The binder covered a surface of the UPF0102 protein CFX1CAM_1078, from Chloroflexota, formed mainly by a strand, the loop after it, and a helix with its trailing loop. All effects on binding described here, like the structures behind them, were computed rather than measured.

Target sequence: MTYQKRIGKIGEAIAAKHLASKGYQILDQNFTSRFGEIDLVALDKDCVAFVEVKTRTSVGFGHPEESITESKLEKLENTALLWLEAHPEAPDDWRIDVIAILLDHQDNLRELKHFVNTI

Starting antibody Fv: VH: EVQLVQSGAEVKKPGESLKISCKGSGYTFTSSTIGWVRQMPGKGLEWMGMIFHRNSKTYYSEKFKVQVTISADKSISTAYLQWSSLKASDTAMYYCARSDYRNPNPLAYWGQGTLVTVSS VL: DIVMTQTPLSLSVTPGQPASISCRSSQSLVSSNGITFLHWYLQKPGQSPQLLIYEASNRESGVPDRFSGSGSGTDFTLKISRVEAEDVGVYYCMQSRDGTITFGQGTKVEIK

Predicted complex (target, then binder):
Amino acid sequence: MTYQKRIGKIGEAIAAKHLASKGYQILDQNFTSRFGEIDLVALDKDCVAFVEVKTRTSVGFGHPEESITESKLEKLENTALLWLEAHPEAPDDWRIDVIAILLDHQDNLRELKHFVNTI
Amino acid sequence: EVQLVQSGAEVKKPGESLKISCKGSGYTFTSSTIGWVRQMPGKGLEWMGMIFHRNSKTYYSEKFKVQVTISADKSISTAYLQWSSLKASDTAMYYCARSDYRNPNPLAYWGQGTLVTVSS
Amino acid sequence: DIVMTQTPLSLSVTPGQPASISCRSSQSLVSSNGITFLHWYLQKPGQSPQLLIYEASNRESGVPDRFSGSGSGTDFTLKISRVEAEDVGVYYCMQSRDGTITFGQGTKVEIK
């Protein structure tokens, strides 16, 4: 397992725990479509949140990049729509969120920012 | 059973508009995608684009994105492919195709095709 | 766009004999979590394409077990263990990686 893949998995686990603590129900993880991938799918009451998790370490200065390019947003949106096609029982309301995670050098959570409805 | 039934063959002149249809049945139309595939005479298959039925979002192949319009009417379970001004080079067989819910979404169901002939 | 190259483009087979069709992509069709975006279709004369194999190796429901698919990365193969008269037509590989779908050029299979 590569370093980036390892810290990505740690970040996703932290994000899932954060969402659960806020009352979300985790519906899916690492959903892959022909357009791209979605890290987490979670139910927030009657709304499906498709969550992009961005994870960085404190090895250098800076924070995880919170913004998403227009191209990446289109891929996420298309992937979300395919997930919804596969789950007709899911609510009609949905959104895309970003969770930015900063880990220290021991892989412990240093900072978490949850950006709701980034599109 | 899943069925995609397309509108009948068309004979048109260059410059005319055209809208062909694909009516789906035997599945939940509101939570699916419909794509369009062109086959020029004697040639292979070319994917043109698709529509997400849930919110009518379209996604086009770069080659086709300004040449055609893909749309749908959920109330009658029908998707459409439309030209505002036909060219002789638009002469082809046009298929609609639907993926099922399987990831990675193969095109599992196909309409019977609509032959479009554009000639002076 | 991902370029799909099929070989051969034409194949003439004695009934009962095997056939093999190769498909190569210009980029890997396998995602980071192991999903393969490569599919095989048969278009019989006068008919719409029909799905034979999805995700490189899975037979679609109703497809005879003489059809099999294999491969990974950029190199994929469709095999017919014993070609029958009903198997004639044009075979296409299709990639669905990165949103835009592209097909191979097609391989015409005939009985000699």

Binder residues are marked HC (heavy chain) or LC (light chain), and unmarked residues belong to the target. Numbering is sequential along each chain. In the starting model, CDR-H2 lay against Phe35 and the helix around Leu81, CDR-H1 and CDR-H3 met the end of that helix, and the light chain covered Thr32 to Arg34. Each variant was made from, and compared with, the best design so far, called the reference.

HC S31K and HC N103G together were predicted to be neutral, and the starting design remained the reference. HC Ser31 had only grazed Glu85, whereas the longer lysine formed a hydrogen bond to the Pro88 backbone and a salt bridge with Asp92. HC position 103 had no stable contact before or after. The added polar contacts may have been offset by the cost of shedding water.

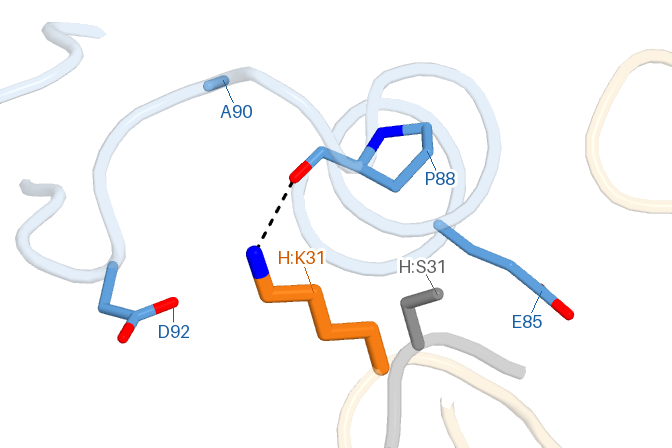
HC S31K, with the old side chain in gray, the new one in orange, and target Glu85, Pro88, Ala90 and Asp92 in blue. The close-ups each come from a single predicted structure, whose polar contacts are dashed; a bond that most other predictions lack is treated as absent in the text.

With HC K57Y and LC I101Q, predicted binding was much weaker. HC Lys57 in CDR-H2 had hydrogen-bonded to Asn78, and LC Ile101 in CDR-L3 had rested against Arg34. The variant could not be placed reliably on the target, so its contacts were unknown and neither swap could be singled out.

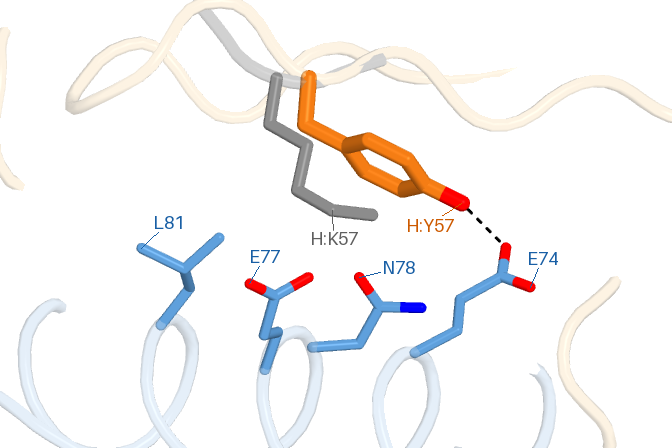
HC K57Y with target Glu74, Glu77, Asn78 and Leu81.

The pairing of HC R54F with LC I35G was predicted to be highly damaging. HC Arg54 had lain along Leu84 and formed a salt bridge with Asp92, while LC Ile35 had contacted Thr32. Phenylalanine cannot supply that charge and glycine has no side chain to pack, so either loss could have mattered, but no dependable model of the complex emerged.

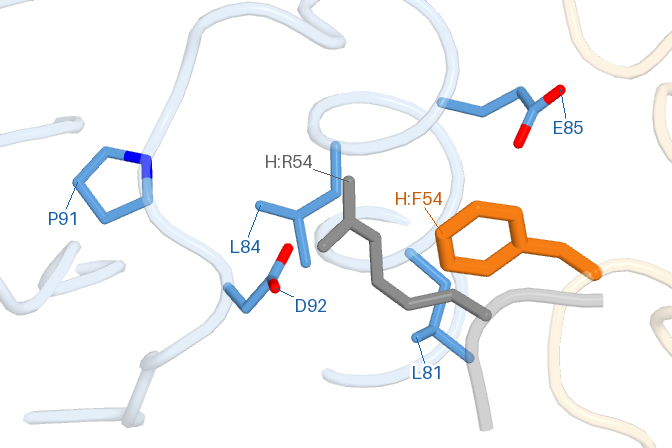
HC R54F with target Leu81, Leu84, Glu85 and Asp92.

HC S31Q and HC T33S, both in CDR-H1, were predicted to be beneficial, and this variant became the reference. The glutamine reached Pro88, where the original serine had only brushed Glu85. HC Ser33 kept the backbone hydrogen bond that threonine had made to Glu85 and added one from its side chain. Both swaps gained contacts, so either could have contributed.

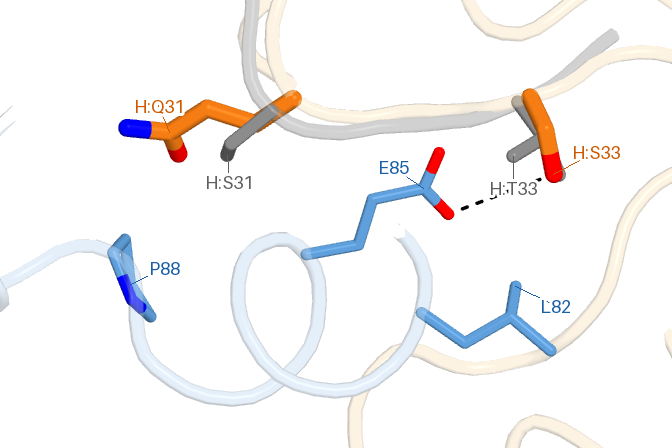
HC T33S and HC S31Q with target Leu82, Glu85 and Pro88.

HC Y101G in CDR-H3 gave stronger predicted binding and was carried forward. The tyrosine had packed against Ala86, whereas the glycine made only marginal contact with Glu85 and Ala86. These contacts did not explain the gain. Removing the ring may have relieved crowding or let the loop settle differently.

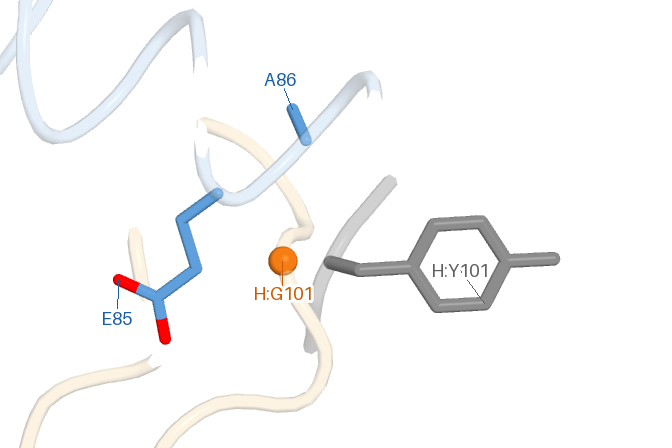
HC Y101G with target Glu85 and Ala86.

The swap HC M50V was predicted to be deleterious. The CDR-H2 methionine had packed against Phe35, but valine only skimmed Arg34 and Phe35. A short, branched side chain probably lacked the reach to cover the aromatic ring.

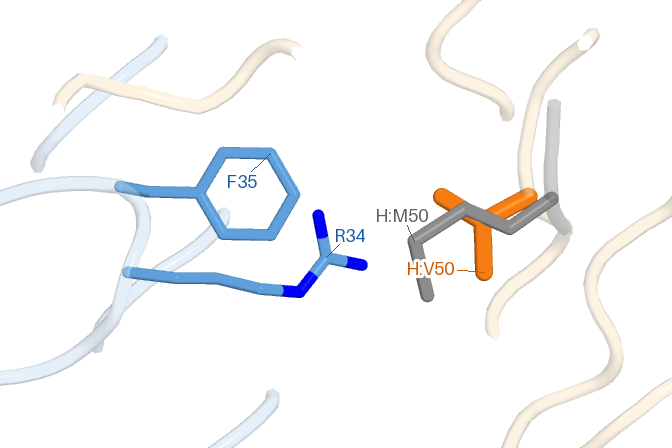
HC M50V with target Arg34 and Phe35.

For HC F52G combined with LC I101L, predicted binding was far weaker. HC Phe52 had sat among Phe35, Asn78, Leu81 and Leu82, linking the target's loop to its helix, and LC Ile101 had contacted Arg34. The variant had no reliable binding geometry. Loss of the central ring seemed a likelier cause than the conservative light-chain swap, although the two were not separated.

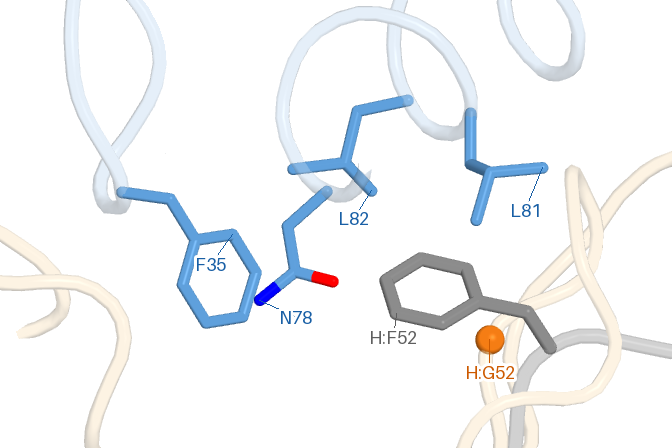
HC F52G, laid onto the earlier design's pose, with target Phe35, Asn78, Leu81 and Leu82.

A variant carrying HC S33I and LC S32Y was predicted to be strongly deleterious. HC Ser33 had hydrogen-bonded to Glu85 through both backbone and side chain, while LC Ser32 had been in faint contact with Glu37. The swaps removed the hydroxyl that engaged Glu85 and added bulk at both sites, but the modelled complex was too uncertain to show which mattered.

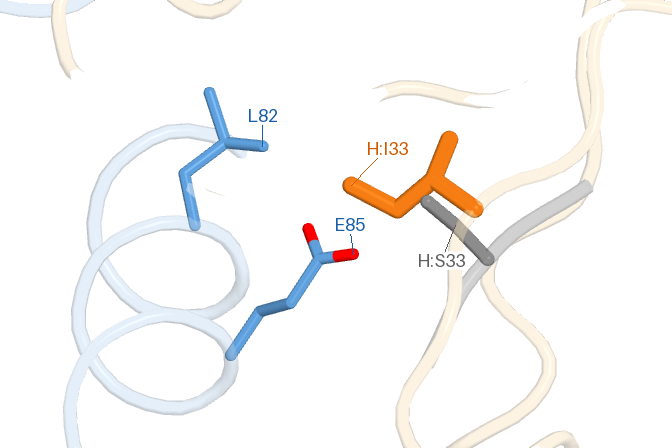
HC S33I with target Leu82 and Glu85.

HC N55D with LC S31T weakened predicted binding. HC position 55 stayed against Leu81, and the threonine packed more closely on Thr32 than LC Ser31 had, so the contacts offered no clear explanation. One possibility was the cost of holding a charged aspartate beside a hydrophobic leucine.

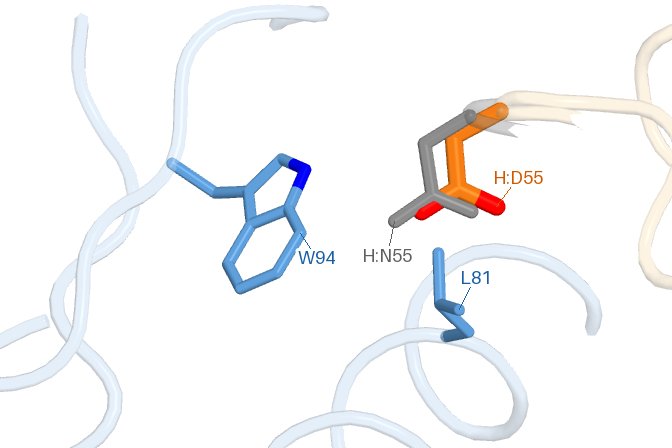
HC N55D with target Leu81 and Trp94.

In CDR-H3, HC N105E was predicted to be advantageous and entered the reference. The glutamate kept the asparagine's contact with Leu82, and it also lay against Arg34 and formed a salt bridge with it. Elsewhere, framework residue HC Trp47 gained contact with Arg34, while HC Phe52 lost Phe35, LC Ile35 lost Thr32 and LC Phe37 lost Arg34. Pairing the arginine with an opposite charge plausibly outweighed those losses.

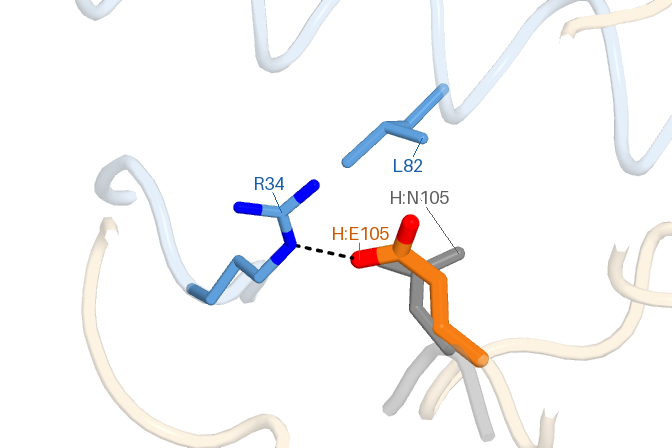
HC N105E with target Arg34 and Leu82.

When HC H53L and LC F37W were introduced, predicted binding was stronger, and both were retained. HC position 53 made no lasting target contact in either form, and the CDR-L1 tryptophan covered target Thr32 and Ser33 as the phenylalanine had. The differences lay elsewhere: HC Gln31 gained hydrogen bonds to the backbone of Leu84 and Glu85, and HC Phe52 regained Phe35. Meanwhile, HC Glu105 kept its salt bridge but no longer packed against Arg34, and LC Asn33 lost a hydrogen bond to the Asn30 backbone. A small shift in overall fit, caused by either swap, may have accounted for the gain.

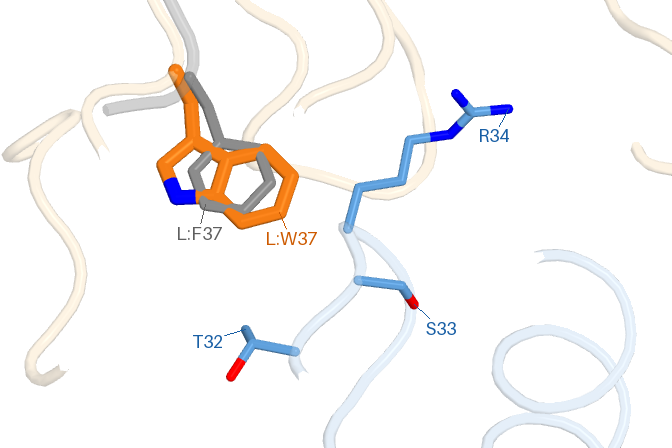
LC F37W with target Thr32, Ser33 and Arg34.

HC F52I alone was predicted to be severely damaging. The phenylalanine had contacted Phe35, Asn78, Leu81 and Leu82, and with isoleucine no trustworthy arrangement of the complex was found. Hydrophobicity alone therefore appeared insufficient, and the site probably needed the size and flat shape of an aromatic ring.

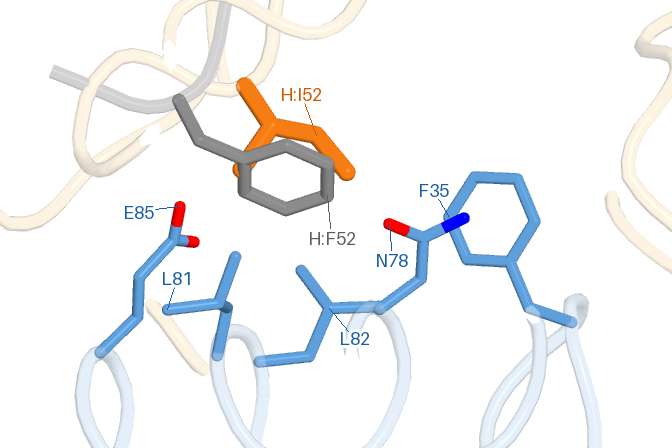
HC F52I with target Phe35, Asn78, Leu81 and Leu82.

Together, HC Q31L and LC R97M were predicted to be deleterious. Leucine could not reproduce the glutamine's hydrogen bonds to the Leu84 and Glu85 backbone, and it only grazed Glu85 and Pro88. LC Arg97 had lightly touched Thr32 to Arg34, and the methionine kept just a faint contact with Arg34. The lost amide was the more evident explanation, though the light-chain swap may have contributed.

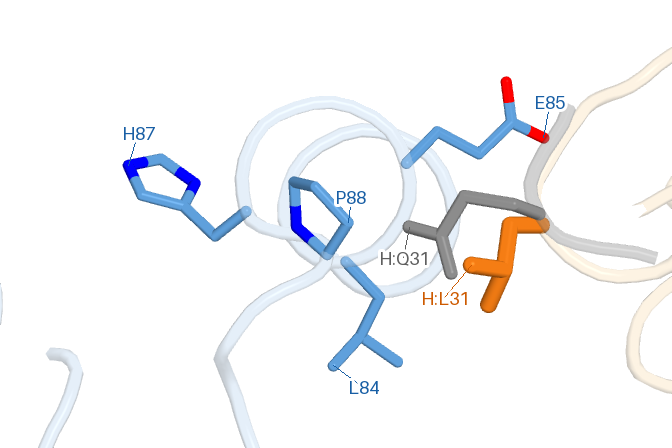
HC Q31L with target Leu84, Glu85, His87 and Pro88.

HC Q31S plus HC N103D made predicted binding much weaker. The serine gave up the glutamine's hydrogen bonds and its packing against Pro88, and nearby HC Ser33 lost its side-chain bond to Glu85. HC Asn103, initially free of steady contacts, had by now come to rest on Phe31 and hydrogen-bond to the Thr32 backbone, whereas aspartate scarcely reached Phe31. Weakening the hold on helix and strand at once may explain the size of the effect.

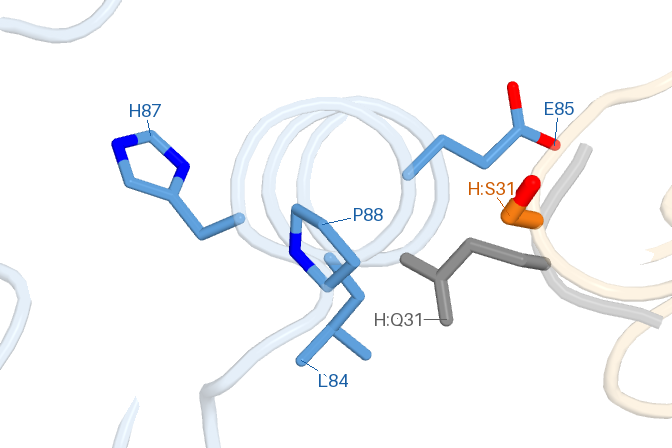
HC Q31S with target Leu84, Glu85, His87 and Pro88.

HC S33T, which restored the starting residue, was predicted to be damaging. Threonine kept the backbone hydrogen bond to Glu85 but not the side-chain one, and HC Gln31 lost its bonds to the target backbone. Renewed packing of HC Glu105 and LC Trp37 against Arg34 did not compensate. This variant isolated the value of serine and suggested that threonine's extra methyl group hindered the fit against Glu85.

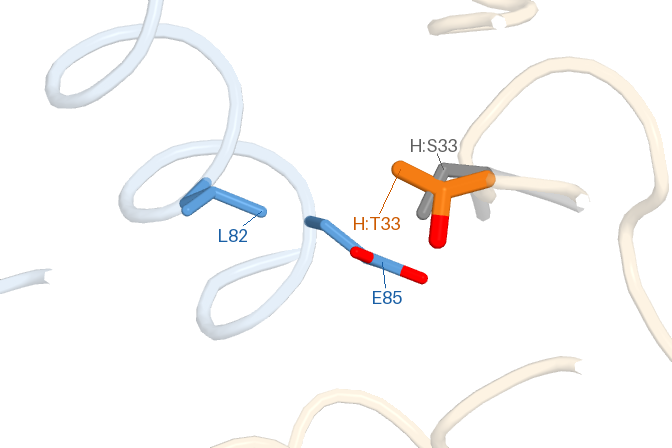
HC S33T with target Leu82 and Glu85.

The swap HC E105D was predicted to be tolerated, with no clear gain or loss, so the reference kept glutamate. The shorter aspartate preserved the salt bridge with Arg34 but gave up Leu82, and LC Asn33 lost its hydrogen bond to Thr32. The negative charge thus seemed to matter more than side-chain length.

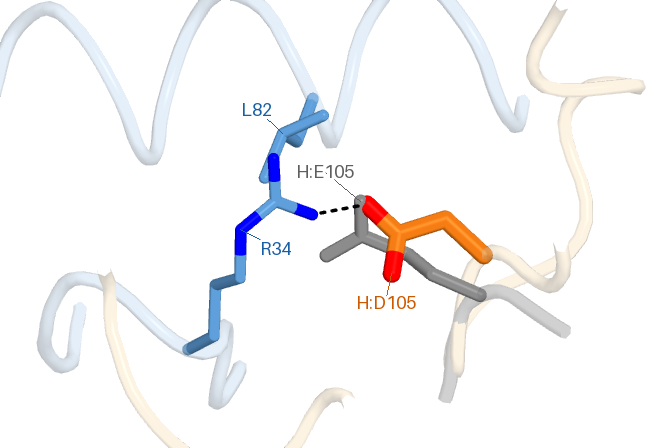
HC E105D with target Arg34 and Leu82.

With LC G99D and LC I101D in CDR-L3, predicted binding was weaker. LC Gly99 had hydrogen-bonded to Arg34 through its backbone, and the aspartate lost those bonds and lay against Phe35 instead. LC Asp101 replaced the isoleucine's packing on Arg34 with a salt bridge, and HC Lys57 lost contact with Glu77. Since HC Glu105 already paired with Arg34, another acid may have added too little to repay these losses.

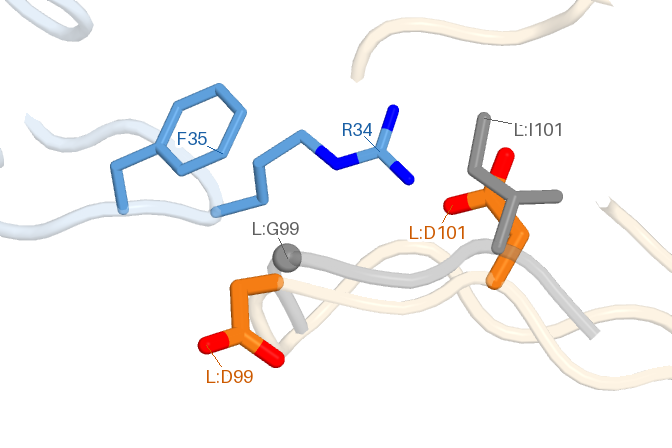
LC G99D and LC I101D with target Arg34 and Phe35.

The best design overall carried HC S31Q, T33S, H53L, Y101G and N105E together with LC F37W. Its predicted binding was far stronger than that of the starting Fv, and its interface was modelled with confidence.

Final Fv: VH: EVQLVQSGAEVKKPGESLKISCKGSGYTFTQSSIGWVRQMPGKGLEWMGMIFLRNSKTYYSEKFKVQVTISADKSISTAYLQWSSLKASDTAMYYCARSDGRNPEPLAYWGQGTLVTVSS VL: DIVMTQTPLSLSVTPGQPASISCRSSQSLVSSNGITWLHWYLQKPGQSPQLLIYEASNRESGVPDRFSGSGSGTDFTLKISRVEAEDVGVYYCMQSRDGTITFGQGTKVEIK

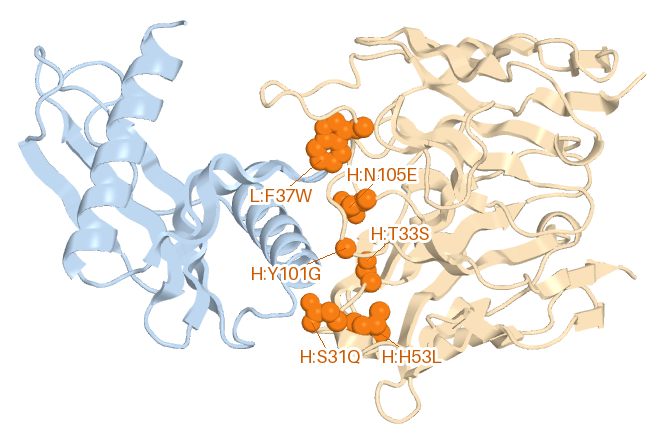
The whole final complex, with the target in pale blue, the binder in pale orange and the side chains that differ from the start as orange spheres.

Against this target, the predictions favored a hydrophobic center bordered by well-placed polar groups. At the center, they favored an aromatic ring at HC position 52, between Phe35 and the helix, and a long nonpolar side chain at HC position 50. At the end of the helix they favored a small hydroxyl-bearing residue at HC position 33 for Glu85, with glutamine at HC position 31 reaching the target backbone, although that position was never changed alone. In CDR-H3, glycine was preferred to tyrosine at HC position 101, and either acid at HC position 105 could pair with Arg34.

The remaining preferences rested on paired swaps and were less certain. The favored design kept basic HC Arg54 and HC Lys57 opposite Asp92 and Glu74, neutral amides at HC positions 55 and 103, and LC Gly99 and LC Ile101 around Arg34, with LC Trp37 over the strand and leucine at HC position 53. The predictions argued against trimming the central hydrophobic side chains, placing β-branched residues at HC position 33, or adding acids where neutral residues already packed or hydrogen-bonded well and no unpaired positive charge was available.